# Exploring a minibinder's interface with a hemin receptor

The target is a hemin receptor from a Rhodospirillaceae bacterium, possibly a single domain of it: MNEKPIVPDGVGPHELRELDLMLAGEKPLAMFVDEDPGNFIIPEADFDPHVQAGTFIKGEAVYRKPDVSYAPRHVYFALPSEGWRIDAMHAINEAICTGRRKATDEDEREIGRLLGYSRAQVQAFLDWRNQLQP

The starting design is an 89-residue minibinder: MSESEKFIGKMLEAYRNRDLSSEALRKARKEVFKEFFPDVSDELIDELLEIYKKKKGEVDNEADLAVMLVDFLEEVEEMVEKELEERKQ

Co-folded model of the target and the binder:
């Protein structure tokens, strides 16, 4: 490999800051994905005390296809008034991860909106992703 | 498009195909590693796949995954170079 790609402005503003942004009330929903059964390290332990304190609410789902050993396990954390975002995200991810349909760019826009990204931030990523495709 | 950009693009394509089973996605990612690093051992590829899983667990969307992949690729290249140098000994 050679030259390190340049990340465009506006891409990745919440990376590794999800908990801090949610505690500040600036991010309404975070989502982390591991594998069932599996041993991914997701930051669930950092968020769970805030659920117990009533500062966040939590959702969890495993989206298993028939006759497979492994399935994605999604864990959602939301601000208390933002539970509808968990329901909306669950509907998108269930449909895709159980194989009922493929993900689309419109799904990515809605996912970004649900996670608290601006329209411009989501578009910056989609433009960059299009440049990265052969 | 640079080889680094091609690698990231193919890893994102594997991520977007979430309608596939976890087993199919792991196989697809392994094939990307073999395409871009054909001389590395299966043992190193399996190690890199485990590192990827841990890093993926720390991001909450595709955009942040893409940013992570930029930094991850540097780590991959260092580990690959180390293995290949050790073979010359």
């Amino acid at each position: 490999m050679n030259e390190k790609p340049i990340v465009p402005d506006g891409v990745g503003p919440h990376e590794l800051r999800e908990l801090d942004l949610m505690l500040a009330g600036e991010k309404p929903l975070a989502m982390f994905v591991d594998e069932d059964p599996g041993n991914f390290i997701i930051p669930e332990a950092d968020f769970d005390p805030h659920v117990q304190a009533g500062t966040f609410i939590k959702g969890e789902a495993v989206y298993r296809k028939p006759d497979v050993s492994y399935a994605p396990r999604h864990v959602y954390f939301a601000l208390p008034s933002e539970g509808w975002r968990i329901d909306a995200m669950h509907a998108i991810n269930e449909a895709i991860c159980t194989g009922r349909r493929k993900a689309t760019d419109e799904d990515e826009r809605e996912i970004g909106r649900l996670l608290g990204y601006s329209r411009a931030q989501v578009q910056a990523f989609l433009d960059w992703r299009n440049q990265l495709q052969p | 498009m640079s080889e680094s950009e091609k690698f990231i693009g193919k890893m994102l394509e594997a991520y977007r195909n979430r309608d596939l089973s976890s087993e199919a996605l792991r196989k697809a990612r392994k094939e990307v590693f073999k395409e871009f690093f054909p001389d590395v051992s299966d043992e190193l590829i399996d190690e890199l796949l485990e590192i990827y899983k841990k890093k993926k667990g720390e991001v909450d969307n595709e955009a942040d995954l893409a940013v992570m992949l930029v930094d991850f690729l540097e780590e991959v290249e260092e580990m690959v170079e180390k293995e290949l140098e050790e073979r010359k000994q």

The site includes a hydrophobic patch around the target's Met31, Phe32 and Leu115, a helix bearing Phe125, Trp128 and Arg129, and loops carrying Phe40, Lys65 and Tyr70. The binder meets it with four helices and the loop leading into the fourth.

All structures and binding outcomes here come from computation rather than measurement. Each variant is built on the current lead, the best design so far, and compared with it.

## D60E

What does D60E do in the loop before helix 4?

Predicted binding is greatly reduced. The binder's Asp60 forms a salt bridge with the target's Lys27 and rests against Met31, Phe32 and Leu115. Glutamate keeps the charge and adds a methylene, but the variant cannot be placed reliably, leaving the cause unclear.

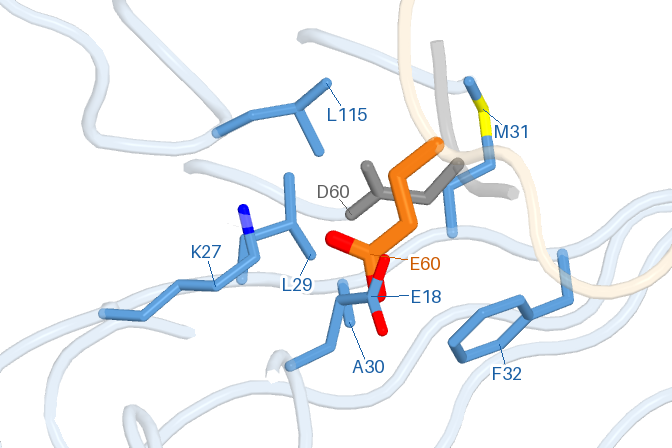
D60E laid onto the earlier pose near the target's Lys27 and Met31, with the old side chain gray, the new one orange and target residues blue. The close-ups each come from a single predicted structure, whose polar contacts are dashed; only those that persist from model to model count as bonds in the text.

## D19K

How does D19K, in helix 1, fare?

It ranks far worse. The binder's Asp19 pairs with the target's Lys102, and its backbone hydrogen-bonds to Lys65. A positive charge might be repelled by these lysines, though no dependable pose emerges to show it.

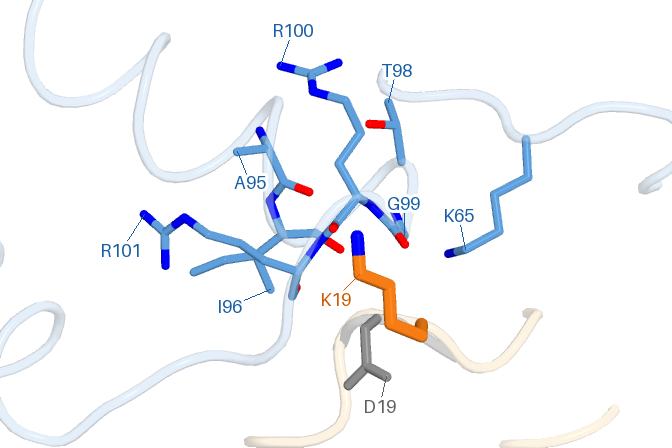
D19K laid onto the earlier pose, near the target's Lys65 and Ile96.

## S22A, D60E and A63Q

What happens when D60E is joined by S22A in helix 2 and A63Q in helix 4?

The combination is predicted to be strongly deleterious. The binder adopts a different pose: position 22 leaves the target's Tyr70, position 63 leaves Phe125, and Glu60 only grazes Phe40. The shift cannot be assigned to one substitution.

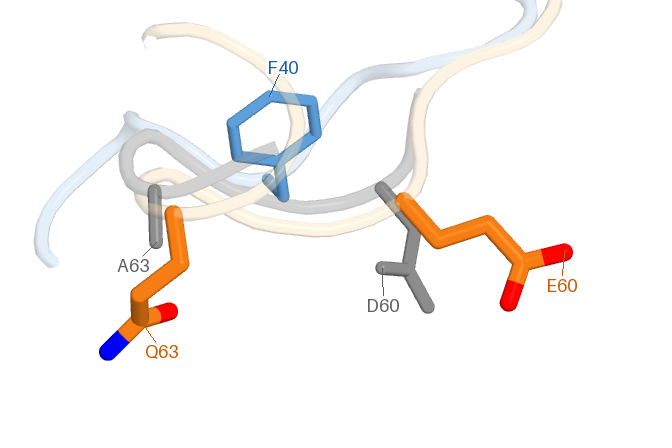
D60E and A63Q near the target's Phe40, with the old binder laid onto the new pose.

## S22A, E62S and A63Q

And if S22A and A63Q come with E62S, in helix 4?

This variant ranks worse. The binder's Gln63 gains a hydrogen bond to the backbone of the target's Gly12, and Ala22 stays against Tyr70. Ser62, however, lacks the glutamate's salt bridge to the target's Arg129, a loss that may outweigh the gain.

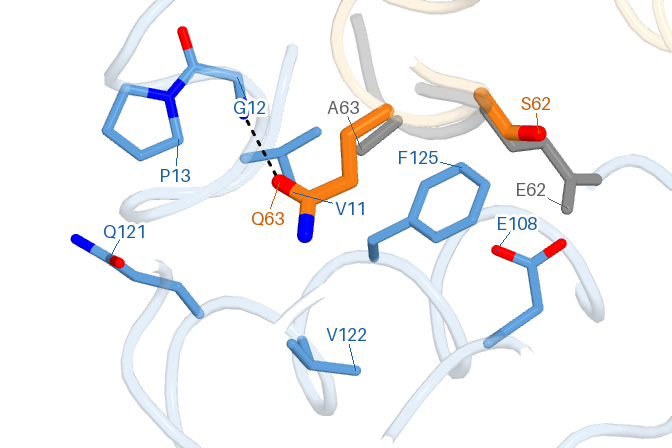
A63Q and E62S near the target's Gly12 and Phe125.

## E58K

What comes of reversing a charge in helix 3 with E58K?

Predicted binding is greatly improved, and this becomes the current lead. Either side chain only brushes the target's Leu16, Glu18 and Phe32, so direct contacts explain little; lysine may be more comfortable near the acidic Glu18. Elsewhere, the binder's Arg26 gains contacts with the target's Glu35 and Tyr70, and its Leu12 reaches Phe125.

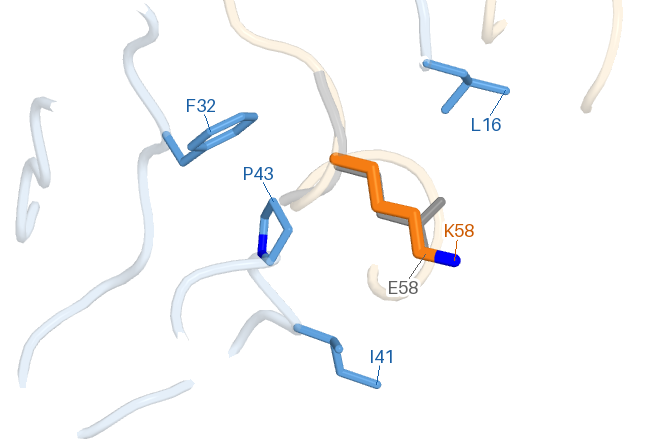
E58K near the target's Leu16, Phe32 and Ile41.

## K56L

What is the effect of K56L, also in helix 3?

It is predicted to be deleterious. Leucine lies against the target's Phe40 just as lysine does, so the local contact does not explain the decline. Farther away, the binder's Asp19 loses touch with the target's Ile96 and Lys102.

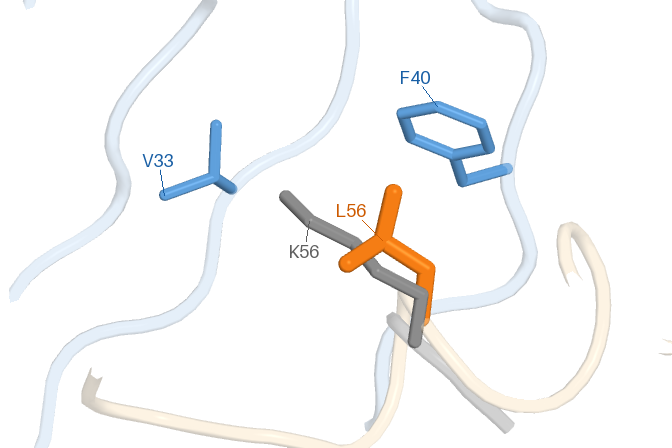
K56L beside the target's Val33 and Phe40.

## R16E, S22A and L84E

How do R16E in helix 1, S22A and L84E in helix 4 perform together?

They rank far worse, even though the binder's Glu16 turns a like-charge encounter with the target's Arg129 into a salt bridge. Ala22 scarcely reaches the target's Tyr70, and the binder's Leu12 leaves Phe125. Position 84 lies outside the interface, where replacing leucine with a charge could disturb the binder's own fold.

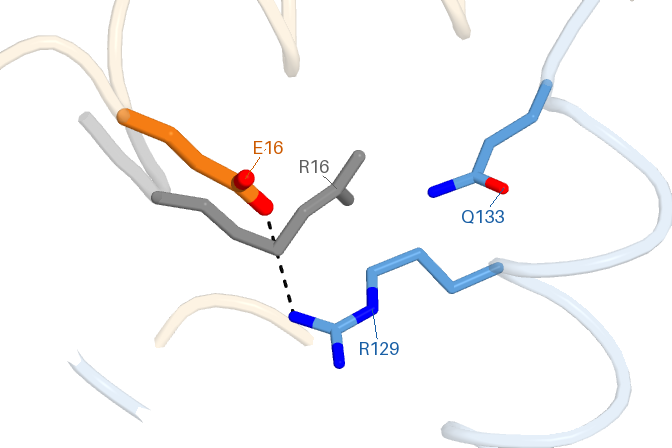
R16E near the target's Arg129 and Gln133.

## E13K, D19S and V32I

What about E13K and D19S in helix 1, with V32I in helix 2?

Predicted binding is essentially unchanged, and the current lead stays. Positions 13 and 32 make no lasting contact with the target. The binder's Ser19 gives up the salt bridge to the target's Lys102 but keeps the backbone bond to Lys65 and the contact with Ile96, suggesting that the charge is dispensable here.

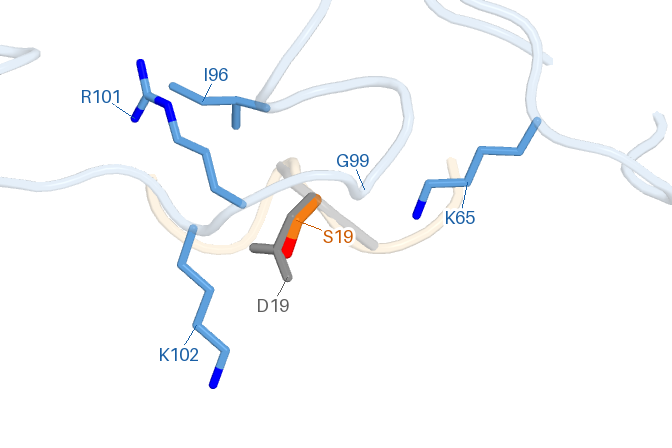
D19S near the target's Lys65, Ile96 and Lys102.

## N61Q, A63S and E81K

Where does the loop substitution N61Q, with A63S and E81K in helix 4, leave the design?

It ranks far worse. The binder's longer Gln61 still touches the target's Leu115 and Tyr117 but loses asparagine's hydrogen bond to that tyrosine, one possible cause. Ser63 adds a bond to the target's Gly12 backbone, while position 81 stays clear of the interface.

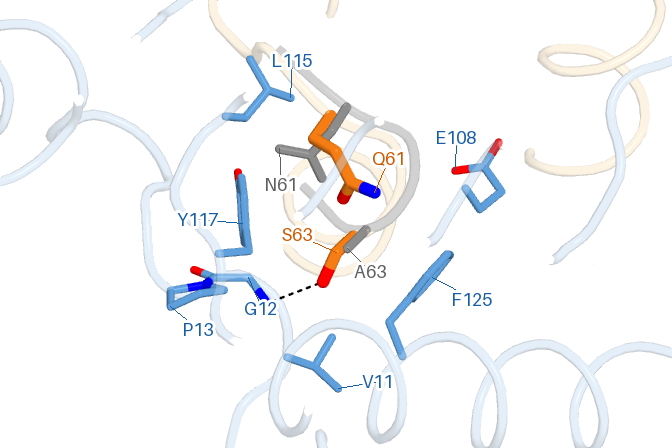
N61Q and A63S near the target's Gly12, Leu115 and Tyr117.

## D19L

How does a branched hydrophobic residue do in helix 1, as D19L?

The substitution is predicted to be strongly deleterious. The binder's Leu19 loses the aspartate's contacts with the target's Ile96 and Lys102 and only skims Lys65. Its bulk may fit poorly in this largely polar spot.

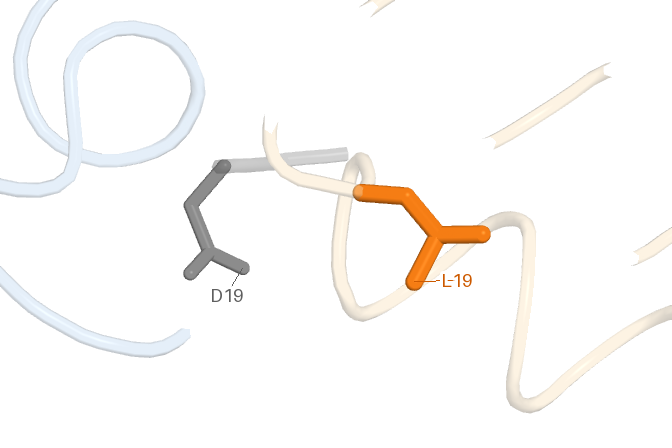
D19L, with the old binder laid onto the new pose and no target residue close enough to draw.

## D19M

And the unbranched side chain of D19M?

Predicted binding is again greatly reduced. The binder's Met19 keeps the backbone bond to the target's Lys65 and touches Lys102, but loses the salt bridge and the Ile96 contact. Since the serine variant tolerates losing that bridge, small size and polarity seem more important than charge.

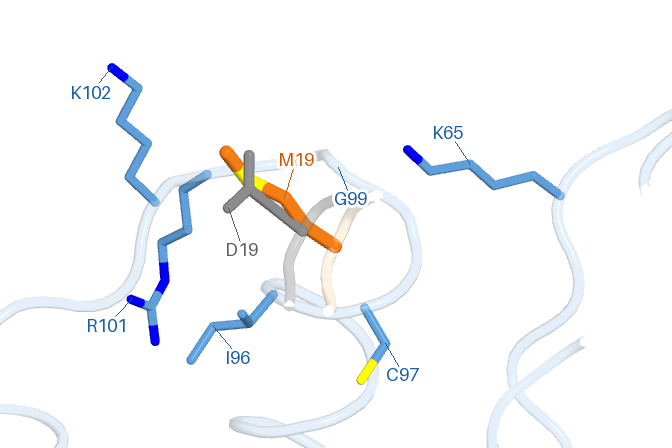
D19M near the target's Lys65, Ile96 and Lys102.

## L20N, E23L and E62A

What follows from L20N in helix 1, E23L in helix 2 and E62A in helix 4?

The variant ranks worse. The binder's Asn20 gains a hydrogen bond to the target's Lys65, but Leu23 cannot reproduce glutamate's bonds to the backbone of Ser69 and Tyr70. Ala62 also forfeits the bridge to the target's Arg129. Either loss could contribute.

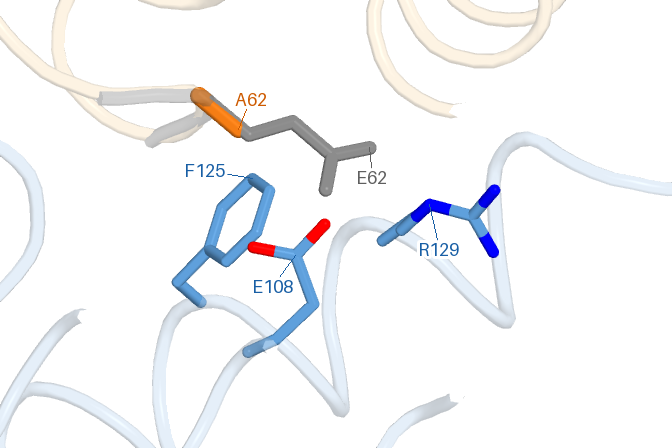
E62A near the target's Glu108, Phe125 and Arg129.

## K56I

What does isoleucine do in helix 3, as K56I?

Predicted binding is reduced. As with leucine, contact with the target's Phe40 persists while the binder's Asp19 loses interactions. Lysine may be preferable because its flexible chain can cover the ring while its charged tip stays in water.

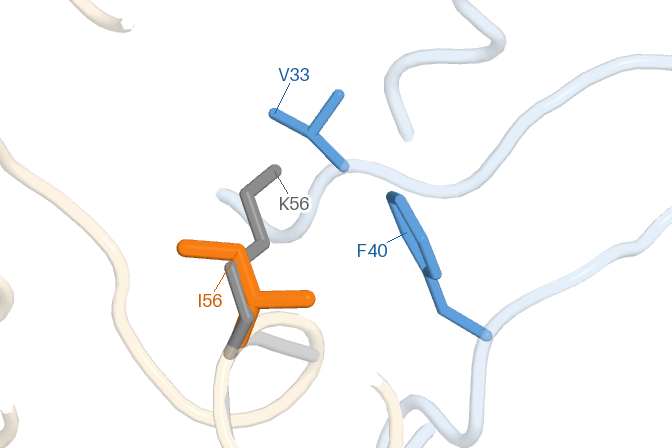
K56I beside the target's Val33 and Phe40.

## S22A, D60E and A63Q

How do S22A, D60E and A63Q fare with the binder's Lys58 present?

They are predicted to be beneficial and are carried into the current lead. The binder's Glu60 keeps the bridge to the target's Lys27 and adds a hydrogen bond to the Met31 backbone. Gln63 bonds to the target's Gly12 backbone and touches Tyr117 as well as Phe125, while Ala22 adds contact with Ala71.

Their individual shares are unknown. The same trio ranks far worse without E58K, so its value depends on that substitution, perhaps because Lys58 steadies the pose.

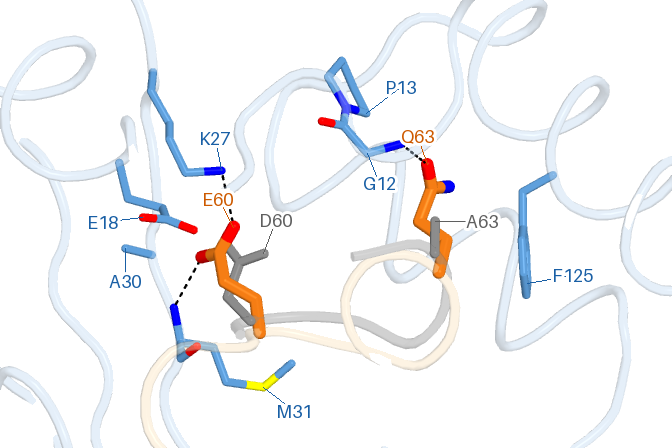
D60E and A63Q near the target's Gly12, Lys27, Met31 and Phe125.

## K56L, A66N and E81R

What results when K56L accompanies A66N and E81R in helix 4?

The design ranks far worse. The binder's Leu56 no longer holds the target's Phe40, and Arg81 has no steady partner. Asn66 brings a polar amide against the target's Val11 and Trp128, a surface that probably suits alanine better, though this substitution is not tested alone.

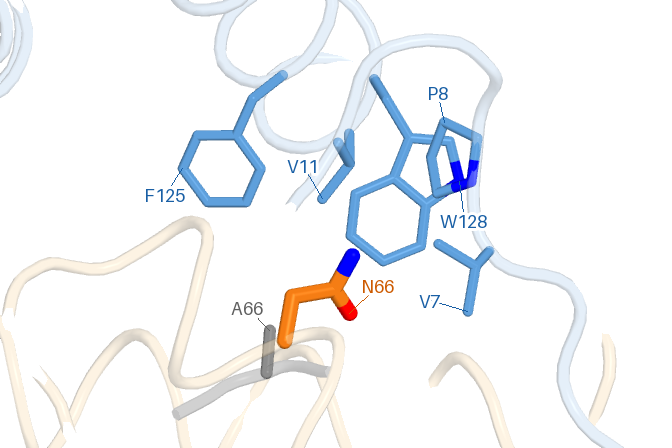
A66N near the target's Val11 and Trp128.

## R26F

What does an aromatic ring do in helix 2, as R26F?

Predicted binding is sharply reduced. The binder's Arg26 forms a salt bridge with the target's Glu35 and lies against Asn39 and Tyr70. Phenylalanine keeps none of these contacts, suggesting that the position needs a long, positive side chain.

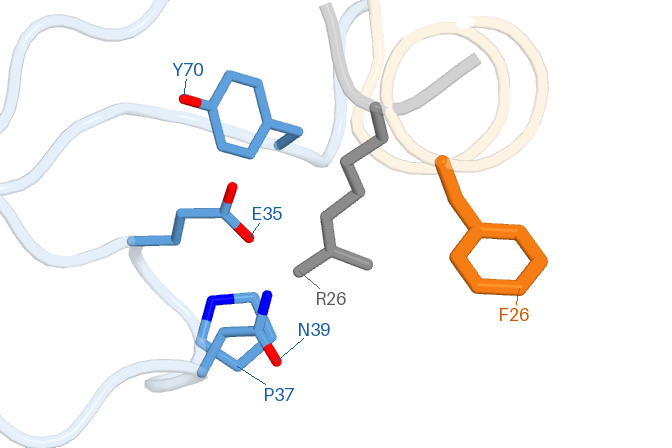
R26F near the target's Glu35, Asn39 and Tyr70.

## R26H, K53R and E77D

How does R26H fare alongside K53R in helix 3 and E77D in helix 4?

The set is predicted to be deleterious. The binder's His26 still touches the target's Tyr70 but offers Glu35 only a hydrogen bond, plausibly a weaker replacement for the salt bridge. Arg53 stays against the target's Asn39 and Phe40, and position 77 remains peripheral.

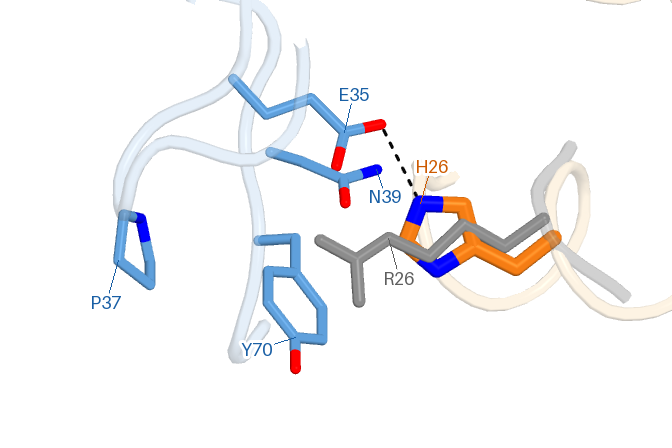
R26H near the target's Glu35, Asn39 and Tyr70.

## E23T, E60D and E62V

What happens with E23T and E62V, plus the reversion E60D?

This variant ranks far worse. All three shorten a binder glutamate: Thr23 loses the bond to the target's Ser69 backbone, and Val62 loses the Arg129 bridge. Asp60 keeps the target's Lys27 and gains a bond to Tyr117, but gives up Leu115 and the Met31 backbone bond. The costs cannot be separated.

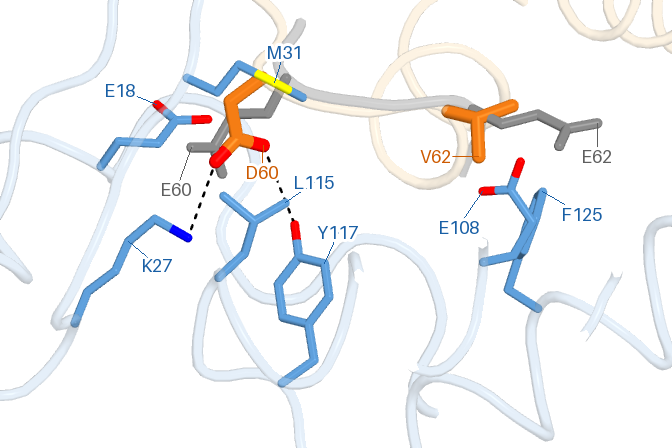
E60D and E62V near the target's Lys27, Met31 and Phe125.

## The overall best design

The best design carries S22A, E58K, D60E and A63Q, ranks far better than the start and has a confidently predicted interface.

Its sequence is: MSESEKFIGKMLEAYRNRDLSAEALRKARKEVFKEFFPDVSDELIDELLEIYKKKKGKVENEQDLAVMLVDFLEEVEEMVEKELEERKQ

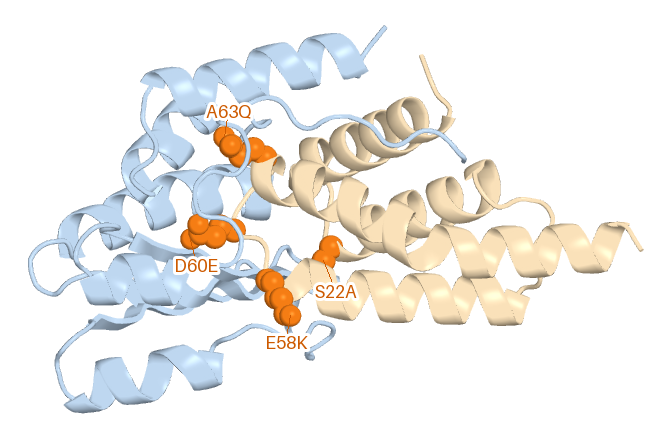
The final complex, with the target pale blue, the binder pale orange and side chains that differ from the start as orange spheres.

## What this target wants from a binder

The predictions favor lysine at binder position 58 and, with it present, the combination of Ala22, Glu60 and Gln63. Position 60 supplies an acid for the target's Lys27, and position 63 a hydrogen-bond donor for the Gly12 backbone.

They also favor keeping arginine at 26 for the target's Glu35, lysine at 56 beside Phe40, and a small polar residue at 19 near Lys65 and Ile96. Less directly, variants with several substitutions support glutamate at 23 for the target's Ser69 backbone, asparagine at 61 for Tyr117, glutamate at 62 for Arg129, and alanine at 66 against Trp128.

The modelled results argue against lysine, leucine or methionine at 19, phenylalanine at 26, branched hydrophobic residues at 56, and Glu60 without Lys58.